Mutating an antibody Fv against the ArsR2 repressor

The target is the putative arsenical resistance operon repressor ArsR2 from Halobacterium salinarum: MVQDATADGVMDASDACCAPPGNVDSDAMATDLQVLSAMGNDTRYELLRRIANADDGVCVCDLEATVGVSQSAVSQALSRLYTAGLVTRRKEGSWRYYEPTETTEVLLETLDDLRGNHE

The starting Fv, numbered sequentially along its heavy (H:) and light (L:) chains, is: VH: QVQLVQSGAEVKKPGASVKVSCKASGYTFTSYAINWVRQAPRQGLEWMGMILPLLGITRYAQKFKDRVTMTRDTSTSTVYMELSSLRSEDTAVYYCARRSGPSAYSGFEYWGQGTLVTVSS VL: DIVMTQTPLSLSVTPGQPASISCRSSESLRGRGRRRRLYWYLHKPGQPPQLLIYLVSNRASGVPDRFSGSGSGTDFTLKISRVEAEDVGVYYCMQIRGLRATFGGGTKVEIK

In silico complex, binder last:
Amino acid sequence: MVQDATADGVMDASDACCAPPGNVDSDAMATDLQVLSAMGNDTRYELLRRIANADDGVCVCDLEATVGVSQSAVSQALSRLYTAGLVTRRKEGSWRYYEPTETTEVLLETLDDLRGNHE
Amino acid sequence: QVQLVQSGAEVKKPGASVKVSCKASGYTFTSYAINWVRQAPRQGLEWMGMILPLLGITRYAQKFKDRVTMTRDTSTSTVYMELSSLRSEDTAVYYCARRSGPSAYSGFEYWGQGTLVTVSS
Amino acid sequence: DIVMTQTPLSLSVTPGQPASISCRSSESLRGRGRRRRLYWYLHKPGQPPQLLIYLVSNRASGVPDRFSGSGSGTDFTLKISRVEAEDVGVYYCMQIRGLRATFGGGTKVEIK
């Protein structure tokens, strides 16, 4: 004779199937997606890493020299990163420089931690 | 302009918890992390941790990681720092602080007025 | 953990005389982009700390030009060319690494 654990009344069959899905905060989801989608592109991610890894703010001309896409594509990528709050810019003399925000440092540190890269 | 206004002074017994608030105004709340810094009597400044309101992500100093919790409420533009299992050495003035600009290179320019927490038996 | 050591612990200065405060880090300062994130603050009793210098040598907005910062590697210095009565307080260096900040122990500046 075999006694089924569900037959003992410990679990209702309707309750034991699966837990209900958790709720989603739609405002938080929209905010998160704005940031993550801005990062989720080859050109934008490369630019973000180069800006975050620099010793100081990075001039737009130096960024254009290092990526393999047009100057227009770099400008659009930087604008998208700026709008998402991932980079900021400052003017020093006649030059415009890009710098990472705290959001960028948090996210990139998290990715590095997951890979075991702790520089 | 940018203001950080903290909750009032508190007196607690050892083993209790305290929750200090920091209400931000004059800027886009989600764009800047809030840092918490304390100073105990006859001691220097001590960084406790930070919260980035946009994502709710926290980073805590190792010394406090098991006792501190930082949260935010975006609807009221307020961050909270809760310190549990209080000891007499947690008697201090607690400050919230924000960087001067969104750049990761800026320093802490804007500070709350400070909140005195006294832990006494 | 990085340790920030300040010297001297206190200074007593005649008004109009210069002052110099040293800050030494236990490791060469660096960040993800290898940027030296070293800052100086003045903390007066009854007031929140005031940012004086960011990134080693840049004065914060509204800070008088008698304040200057310098240094590299592990050794950093804050100089006040002419100390005034309003400069009294405790000075702290601070570094940021991995989003985590560490303050030095402080240097008290008093007027003779």

Every structure here, and every effect of a mutation, is a computed prediction rather than a measurement.

The first variant makes H:p.Gly107Pro in the starting design, our initial baseline. This CDR-H3 glycine has no stable contact with the target. Predicted binding is essentially unchanged, so the baseline stays. Proline does not reach the target either.

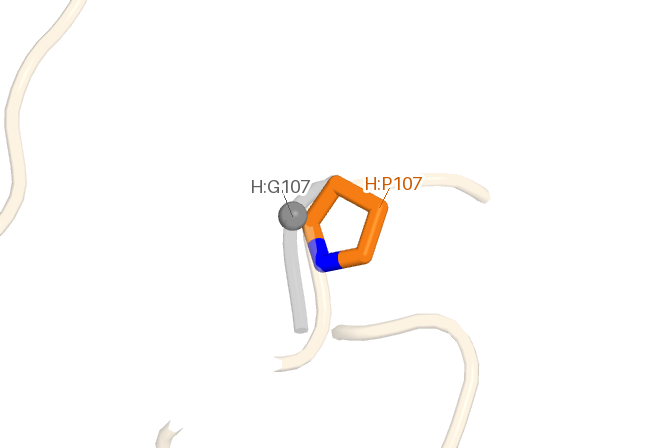
H:p.Gly107Pro, with the old residue gray and the new orange; target residues, blue in close-ups, are too distant to appear. Dashes in these pictures mark polar contacts in a single prediction; the text counts only contacts that most of the models share.

Next, H:p.Pro102Leu replaces a CDR-H3 proline resting on target Thr88. No real change in affinity is expected, and proline is retained. Leucine lies against the same strand residue, apparently doing the same job.

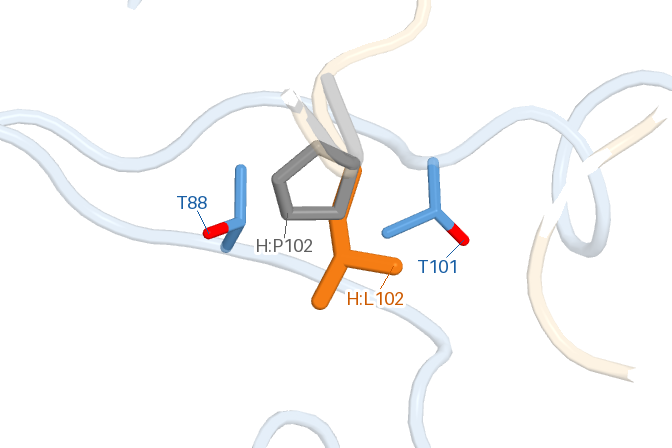
H:p.Pro102Leu beside target Thr88 and Thr101.

H:p.Arg99Tyr, H:p.Ala104His and L:p.Gly33Val come together. In CDR-H3, H:Arg99 forms a salt bridge with target Glu102, while H:Ala104 shares a backbone hydrogen bond with target Pro100 and nestles against it, Thr101 and Glu105. L:Gly33 grazes target Asp55. Predicted binding is far weaker, and the variant is discarded. The Fv shifts, losing both that salt bridge and the backbone bond. Lost charge and added bulk are plausible causes, but cannot be separated here.

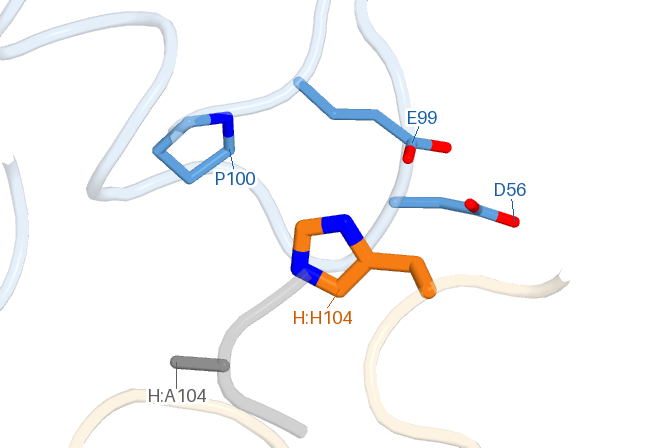
H:p.Ala104His near target Asp56, Glu99 and Pro100, with the old binder overlaid on the new pose.

In CDR-L1, L:p.Arg35Lys exchanges an arginine that pairs with target Asp56 and Glu99, close to the like-charged Arg90. Predicted affinity holds level, leaving the baseline in place. Lysine keeps both salt bridges and the same positive neighbour, which suggests that either cation serves.

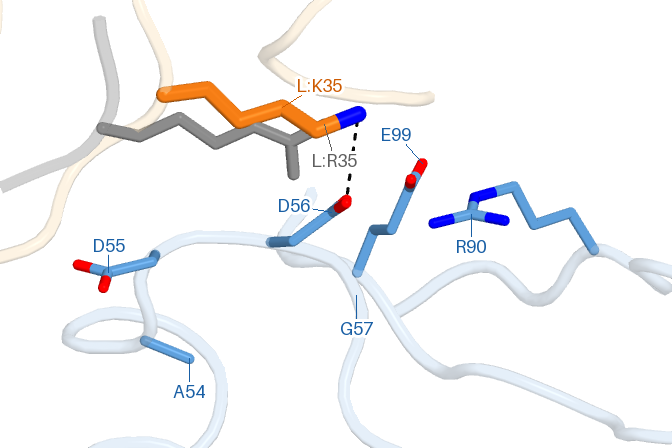
L:p.Arg35Lys among target Asp55, Asp56, Arg90 and Glu99.

Another variant combines H:p.Ser103Gln, H:p.Tyr105Lys and L:p.Gly33Tyr. H:Ser103 hydrogen-bonds to target Glu99, H:Tyr105 bonds to the target's Ala54 backbone and covers Asp56, Glu99 and Pro100, and L:Gly33 skims target Asp55. The set is expected to reduce affinity greatly and is dropped. In a shifted pose, H:Lys105 pairs with target Asp56 and L:Tyr33 reaches Glu105 and Glu109, but H:Ala104 loses its backbone bond and H:Arg59 its links to target Glu109 and Thr110. The new contacts seem poor substitutes for the original arrangement.

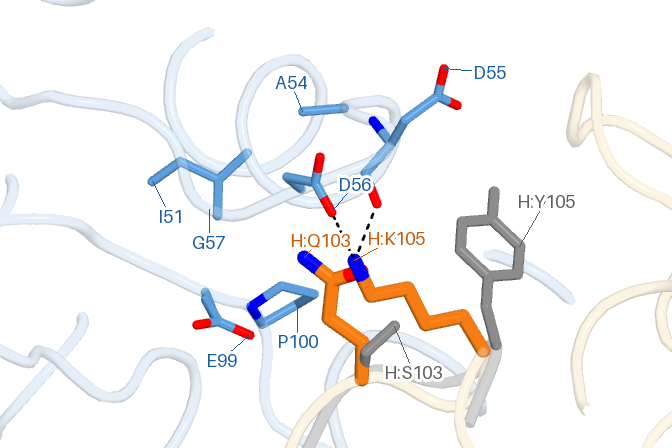
H:p.Tyr105Lys and H:p.Ser103Gln near target Asp55, Asp56 and Pro100, with the old binder overlaid on the new pose.

H:p.Pro102Trp, H:p.Ala104Phe and L:p.Arg34His alter the proline on target Thr88, the alanine bonded to target Pro100, and an arginine with no regular partner. Predicted binding is slightly weaker, so none is kept. The pose moves: tryptophan meets target Arg90 and Glu92, and phenylalanine still touches Pro100 but loses the backbone bond to it. Aromatic packing may partly offset that loss.

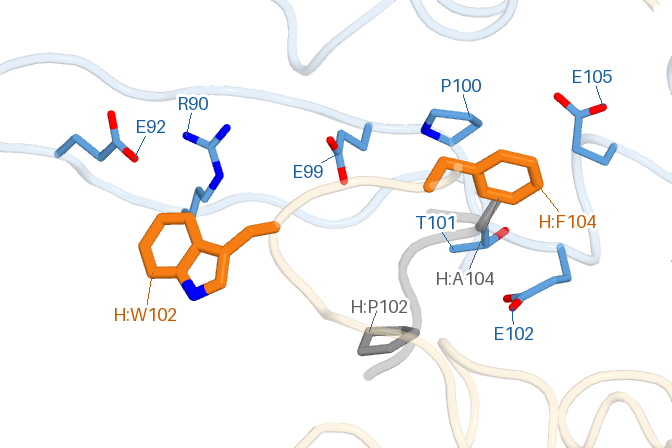
H:p.Ala104Phe and H:p.Pro102Trp with target Arg90, Glu92, Pro100 and Glu105.

In CDR-L3, L:p.Gly98Leu enlarges a glycine that only brushes target Glu109. The mutation is neutral for predicted affinity and is left behind. Leucine makes similarly faint contact, so its extra surface probably goes unused.

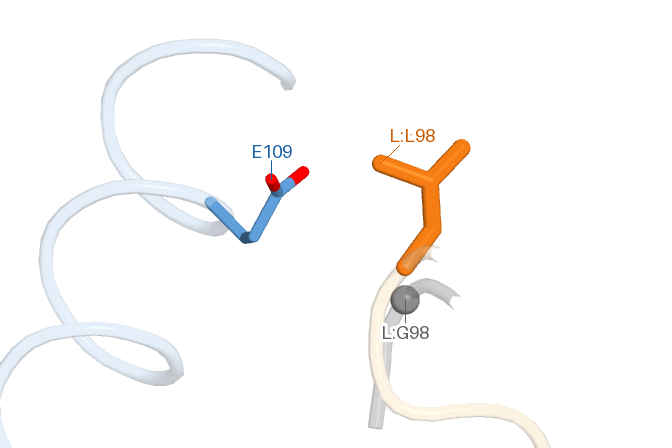
L:p.Gly98Leu beside target Glu109.

Three leucines change in H:p.Leu52Tyr, H:p.Leu54Asn and L:p.Leu99Gly. All lie against target helices: the first on Thr103 and Val106, the second on Thr31, and the third on Glu105, Val106 and Glu109. Predicted binding stays about the same, and the baseline stands. Tyrosine hydrogen-bonds to target Thr103, while asparagine and glycine hardly reach the surface. H:Arg99 gains a salt bridge to target Glu105, so gains and losses may cancel.

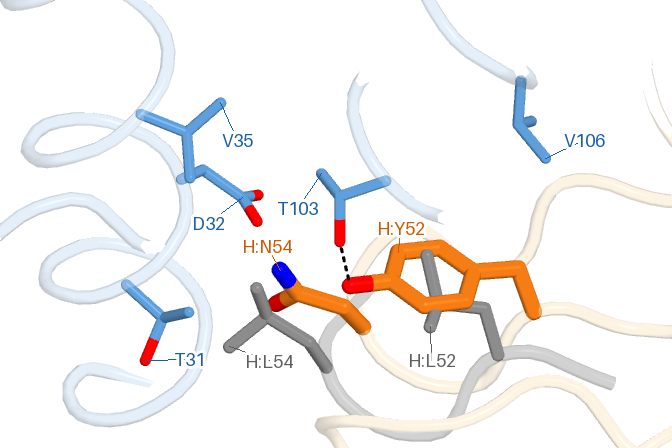
H:p.Leu54Asn and H:p.Leu52Tyr with target Thr31, Asp32, Thr103 and Val106.

On its own, H:p.Arg99Lys replaces the arginine paired with target Glu102. It is expected to enhance affinity, and this variant becomes the baseline. Lysine preserves the packing and the salt bridge, while two salt bridges elsewhere disappear. The contacts do not explain the gain.

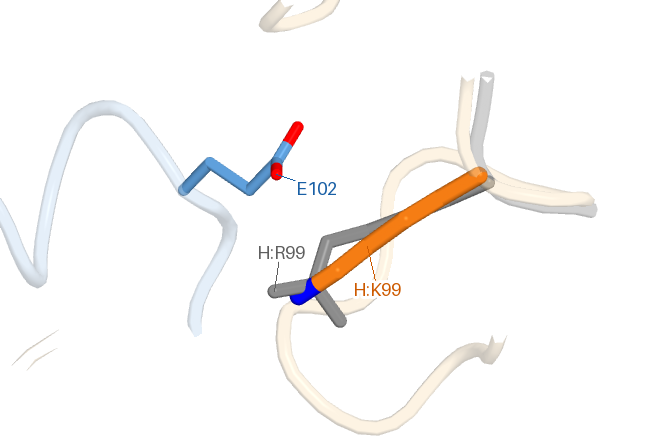
H:p.Arg99Lys facing target Glu102.

From there, H:p.Leu55Phe and L:p.Leu99Gly accompany the reversion H:p.Lys99Arg. H:Leu55 in CDR-H2 only just reaches target Asp32 and Leu107, L:Leu99 lies across target Glu105, Val106 and Glu109, and H:Lys99 pairs with Glu102. Predicted binding is slightly stronger, and all three mutations enter the baseline. Phenylalanine settles against target Asp32, Val35 and Leu107, arginine bridges to both Glu102 and Glu105, and glycine gives up most of leucine's contact. The ring plausibly fills a partly hydrophobic patch on the helices, although no variant tests it alone.

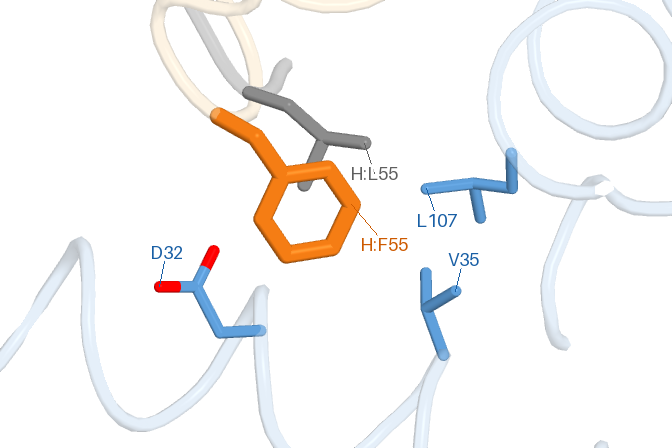
H:p.Leu55Phe with target Asp32, Val35 and Leu107.

Asparagines arrive through H:p.Arg59Asn, H:p.Arg99Asn and L:p.Leu55Asn. H:Arg59 currently hydrogen-bonds to target Val106 and Thr110 and pairs with Asp113, H:Arg99 engages target Glu102 and Glu105, and L:Leu55 has no lasting contact. A slight reduction in affinity is expected, and the variant is set aside. None of the asparagines makes more than a glancing contact, probably because short, neutral side chains cannot replace arginine's reach and charge along this acidic helix.

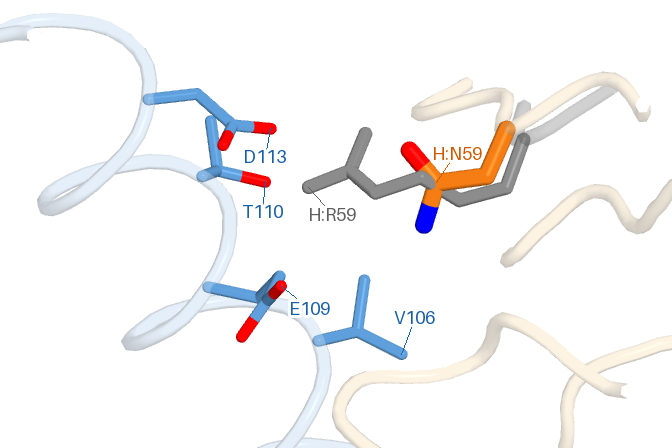
H:p.Arg59Asn with target Val106, Glu109, Thr110 and Asp113.

L:p.Arg36Thr changes a CDR-L1 arginine in marginal contact with the target's terminal Glu119. Predicted binding is weaker, so arginine stays. Threonine finds no partner, and L:Arg30 loses its salt bridge to target Asp55. The effect may be indirect, through the loop's shape or overall charge.

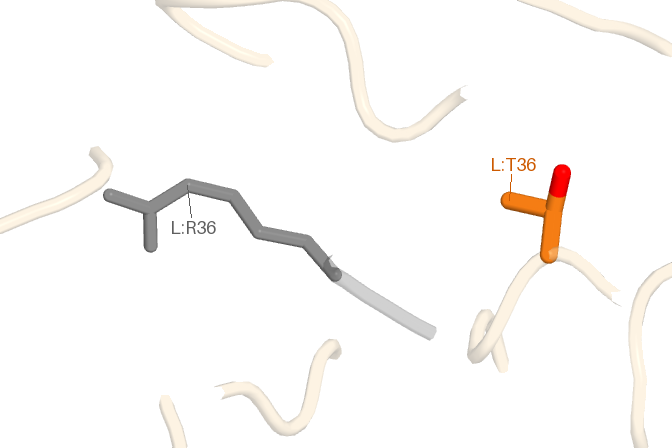
L:p.Arg36Thr, with the old binder overlaid on the new pose and no target residue near enough to draw.

The next variant joins H:p.Arg99Tyr, L:p.Arg35His and L:p.Gly99Lys. Beforehand, H:Arg99 pairs with target Glu102 and Glu105, L:Arg35 pairs with target Asp55, and L:Gly99 skims target Glu105 and Val106. Predicted affinity falls sharply, and the baseline is unchanged. L:Lys99 takes over both glutamates, but the Fv shifts and H:Pro102 loses its hold on target Thr88 and Glu102. Supplying the charge from another loop may not support the same pose, though any of the three mutations could contribute.

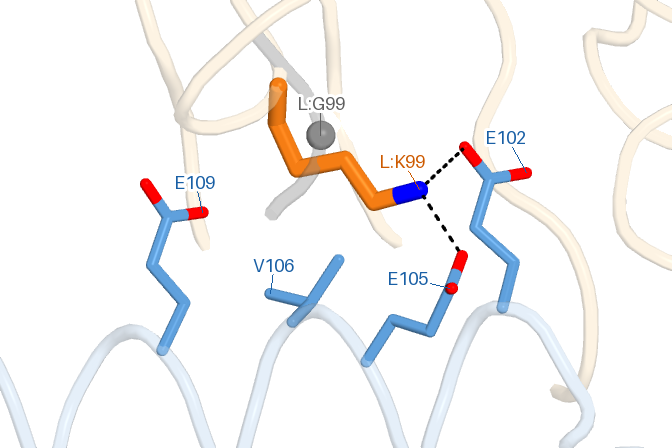
L:p.Gly99Lys with target Glu102, Glu105, Val106 and Glu109.

H:p.Gly107Pro now returns on the current baseline, where the glycine still lacks a stable target contact. Predicted binding is stronger, and the mutation is carried forward. Proline remains off the target, but H:Arg59 regains its salt bridge to target Glu109, and H:Leu54 takes over contact with Val35 from H:Phe55. Proline may restrict CDR-H3 in a way that helps only alongside the mutations acquired since its earlier, neutral test.

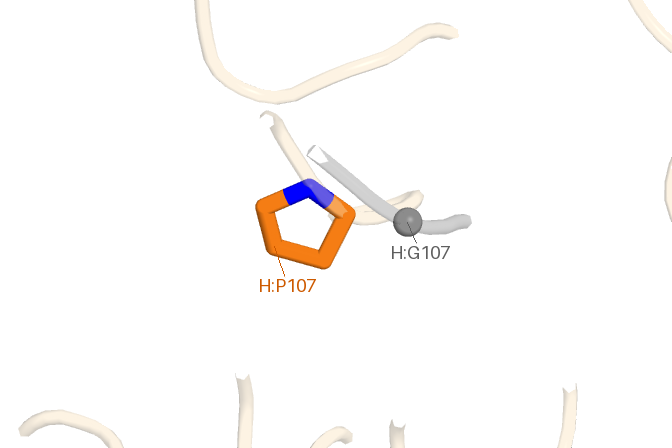
H:p.Gly107Pro, with no target residue close enough to show.

In CDR-H1, H:p.Thr30Tyr replaces a threonine that lightly touches target Thr31. Affinity is expected to stay much the same, and threonine remains. Tyrosine lies on target Ala28 and Thr31 and bonds to the Ala28 backbone, but L:Gly31 loses its bond to target Asp55, perhaps cancelling any benefit.

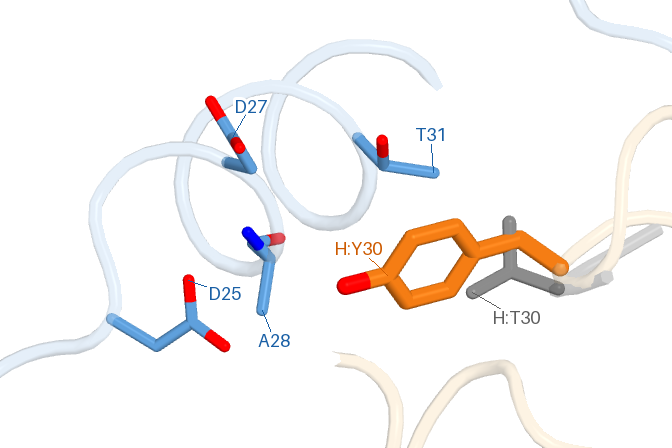
H:p.Thr30Tyr near target Ala28 and Thr31.

H:p.Leu52Ile, H:p.Ile57Phe and H:p.Ala104Arg follow. Both CDR-H2 residues rest on target Val106, with H:Leu52 also on Thr103, while H:Ala104 sits against target Pro100 and Glu105. Much weaker binding is predicted, and the set is rejected. Arginine keeps the backbone bond and adds a salt bridge to target Glu105, yet isoleucine misses Thr103, phenylalanine moves to Leu107, and H:Ala33 loses its bond to Glu102. Altered fit at either site could outweigh the added charge pair.

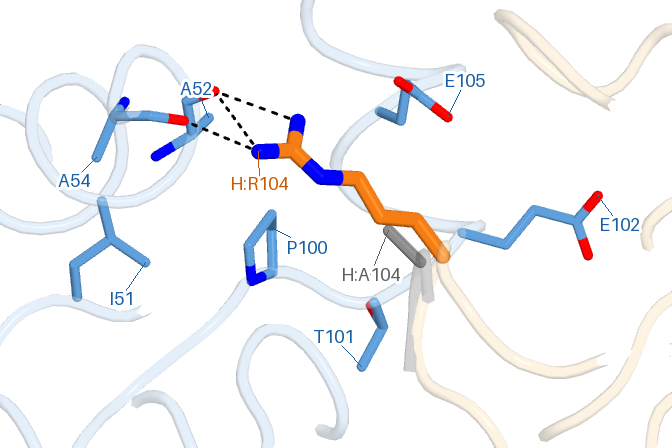
H:p.Ala104Arg among target Ala52, Ala54, Pro100 and Glu105.

L:p.Gly31Lys changes a CDR-L1 glycine whose backbone bonds to that of target Asp55. It is expected to reduce affinity, so glycine is kept. Despite its complementary charge, lysine scarcely meets Asp55. The backbone bond disappears, as does the salt bridge from L:Arg35 to target Asp56. Glycine probably permits a loop shape that lysine disfavors.

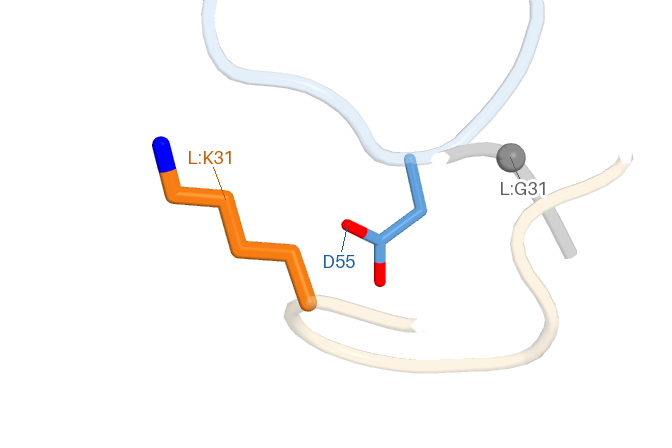
L:p.Gly31Lys near target Asp55, with the old binder overlaid on the new pose.

H:p.Arg99Asn is then tested alone, at the arginine paired with target Glu102. Predicted binding weakens, and the baseline stands. Asparagine makes only slight contact and no salt bridge. Together with the lysine variant, this suggests that the position needs a long, positive side chain.

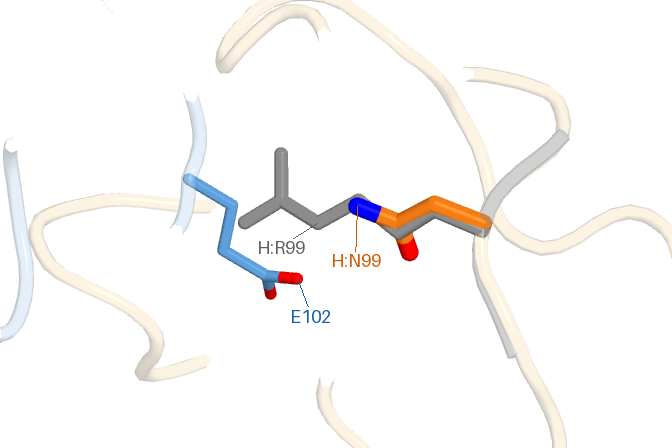
H:p.Arg99Asn facing target Glu102.

H:p.Pro102Arg replaces the proline that touches target Thr88 and now shares a backbone bond with Glu102. Predicted affinity hardly moves, and proline stays. Arginine keeps that bond while trading Thr88 for target Gly85, Thr101 and Thr103. As with leucine, the position appears tolerant.

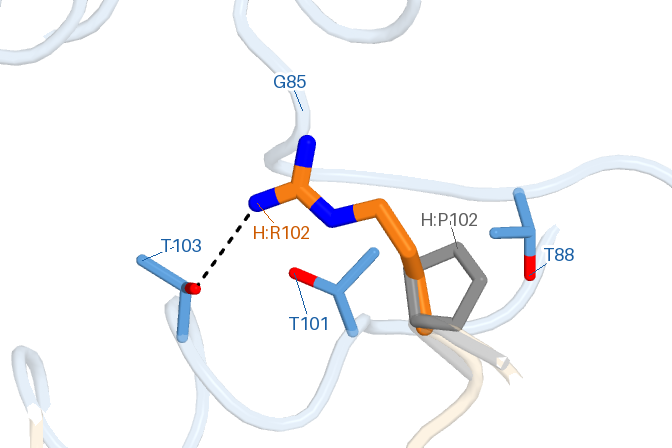
H:p.Pro102Arg with target Gly85, Thr88, Thr101 and Thr103.

The best design overall carries H:p.Leu55Phe, H:p.Gly107Pro and L:p.Leu99Gly, and its predicted binding is far stronger than the starting design's. Its sequence is: VH: QVQLVQSGAEVKKPGASVKVSCKASGYTFTSYAINWVRQAPRQGLEWMGMILPLFGITRYAQKFKDRVTMTRDTSTSTVYMELSSLRSEDTAVYYCARRSGPSAYSPFEYWGQGTLVTVSS VL: DIVMTQTPLSLSVTPGQPASISCRSSESLRGRGRRRRLYWYLHKPGQPPQLLIYLVSNRASGVPDRFSGSGSGTDFTLKISRVEAEDVGVYYCMQIRGGRATFGGGTKVEIK

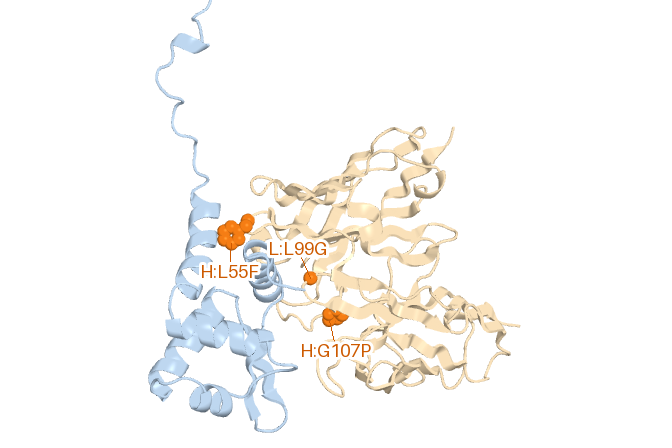
The final complex, with the target pale blue, the binder pale orange and the side chains that differ from the start as orange spheres.

Against this target, the predictions favor long, positive side chains facing the acidic helix: lysine or arginine at H:99 for target Glu102, L:Arg37 for Glu105 and H:Arg59 for Glu109. They also favor an arginine-rich CDR-L1 around target Asp55 and Asp56, with L:Gly31 and L:Arg36 preserved. Hydrophobic CDR-H2 residues supply the packing, with H:Leu52 and H:Ile57 on target Val106, H:Leu54 on Val35, and H:Phe55 on Leu36 and Leu107.

In CDR-H3, the favored design makes backbone bonds from H:102 and H:104 to target Glu102 and Pro100, keeps H:Ser103 and H:Tyr105 against target Glu99, and has a proline at H:107 whose benefit depends on context. Alanine is the safest choice at H:104, since every larger residue came with weaker predicted binding, though always alongside other mutations. The predictions argue against removing the charge at H:99 and against combinations that displace the pose, even when they create new salt bridges.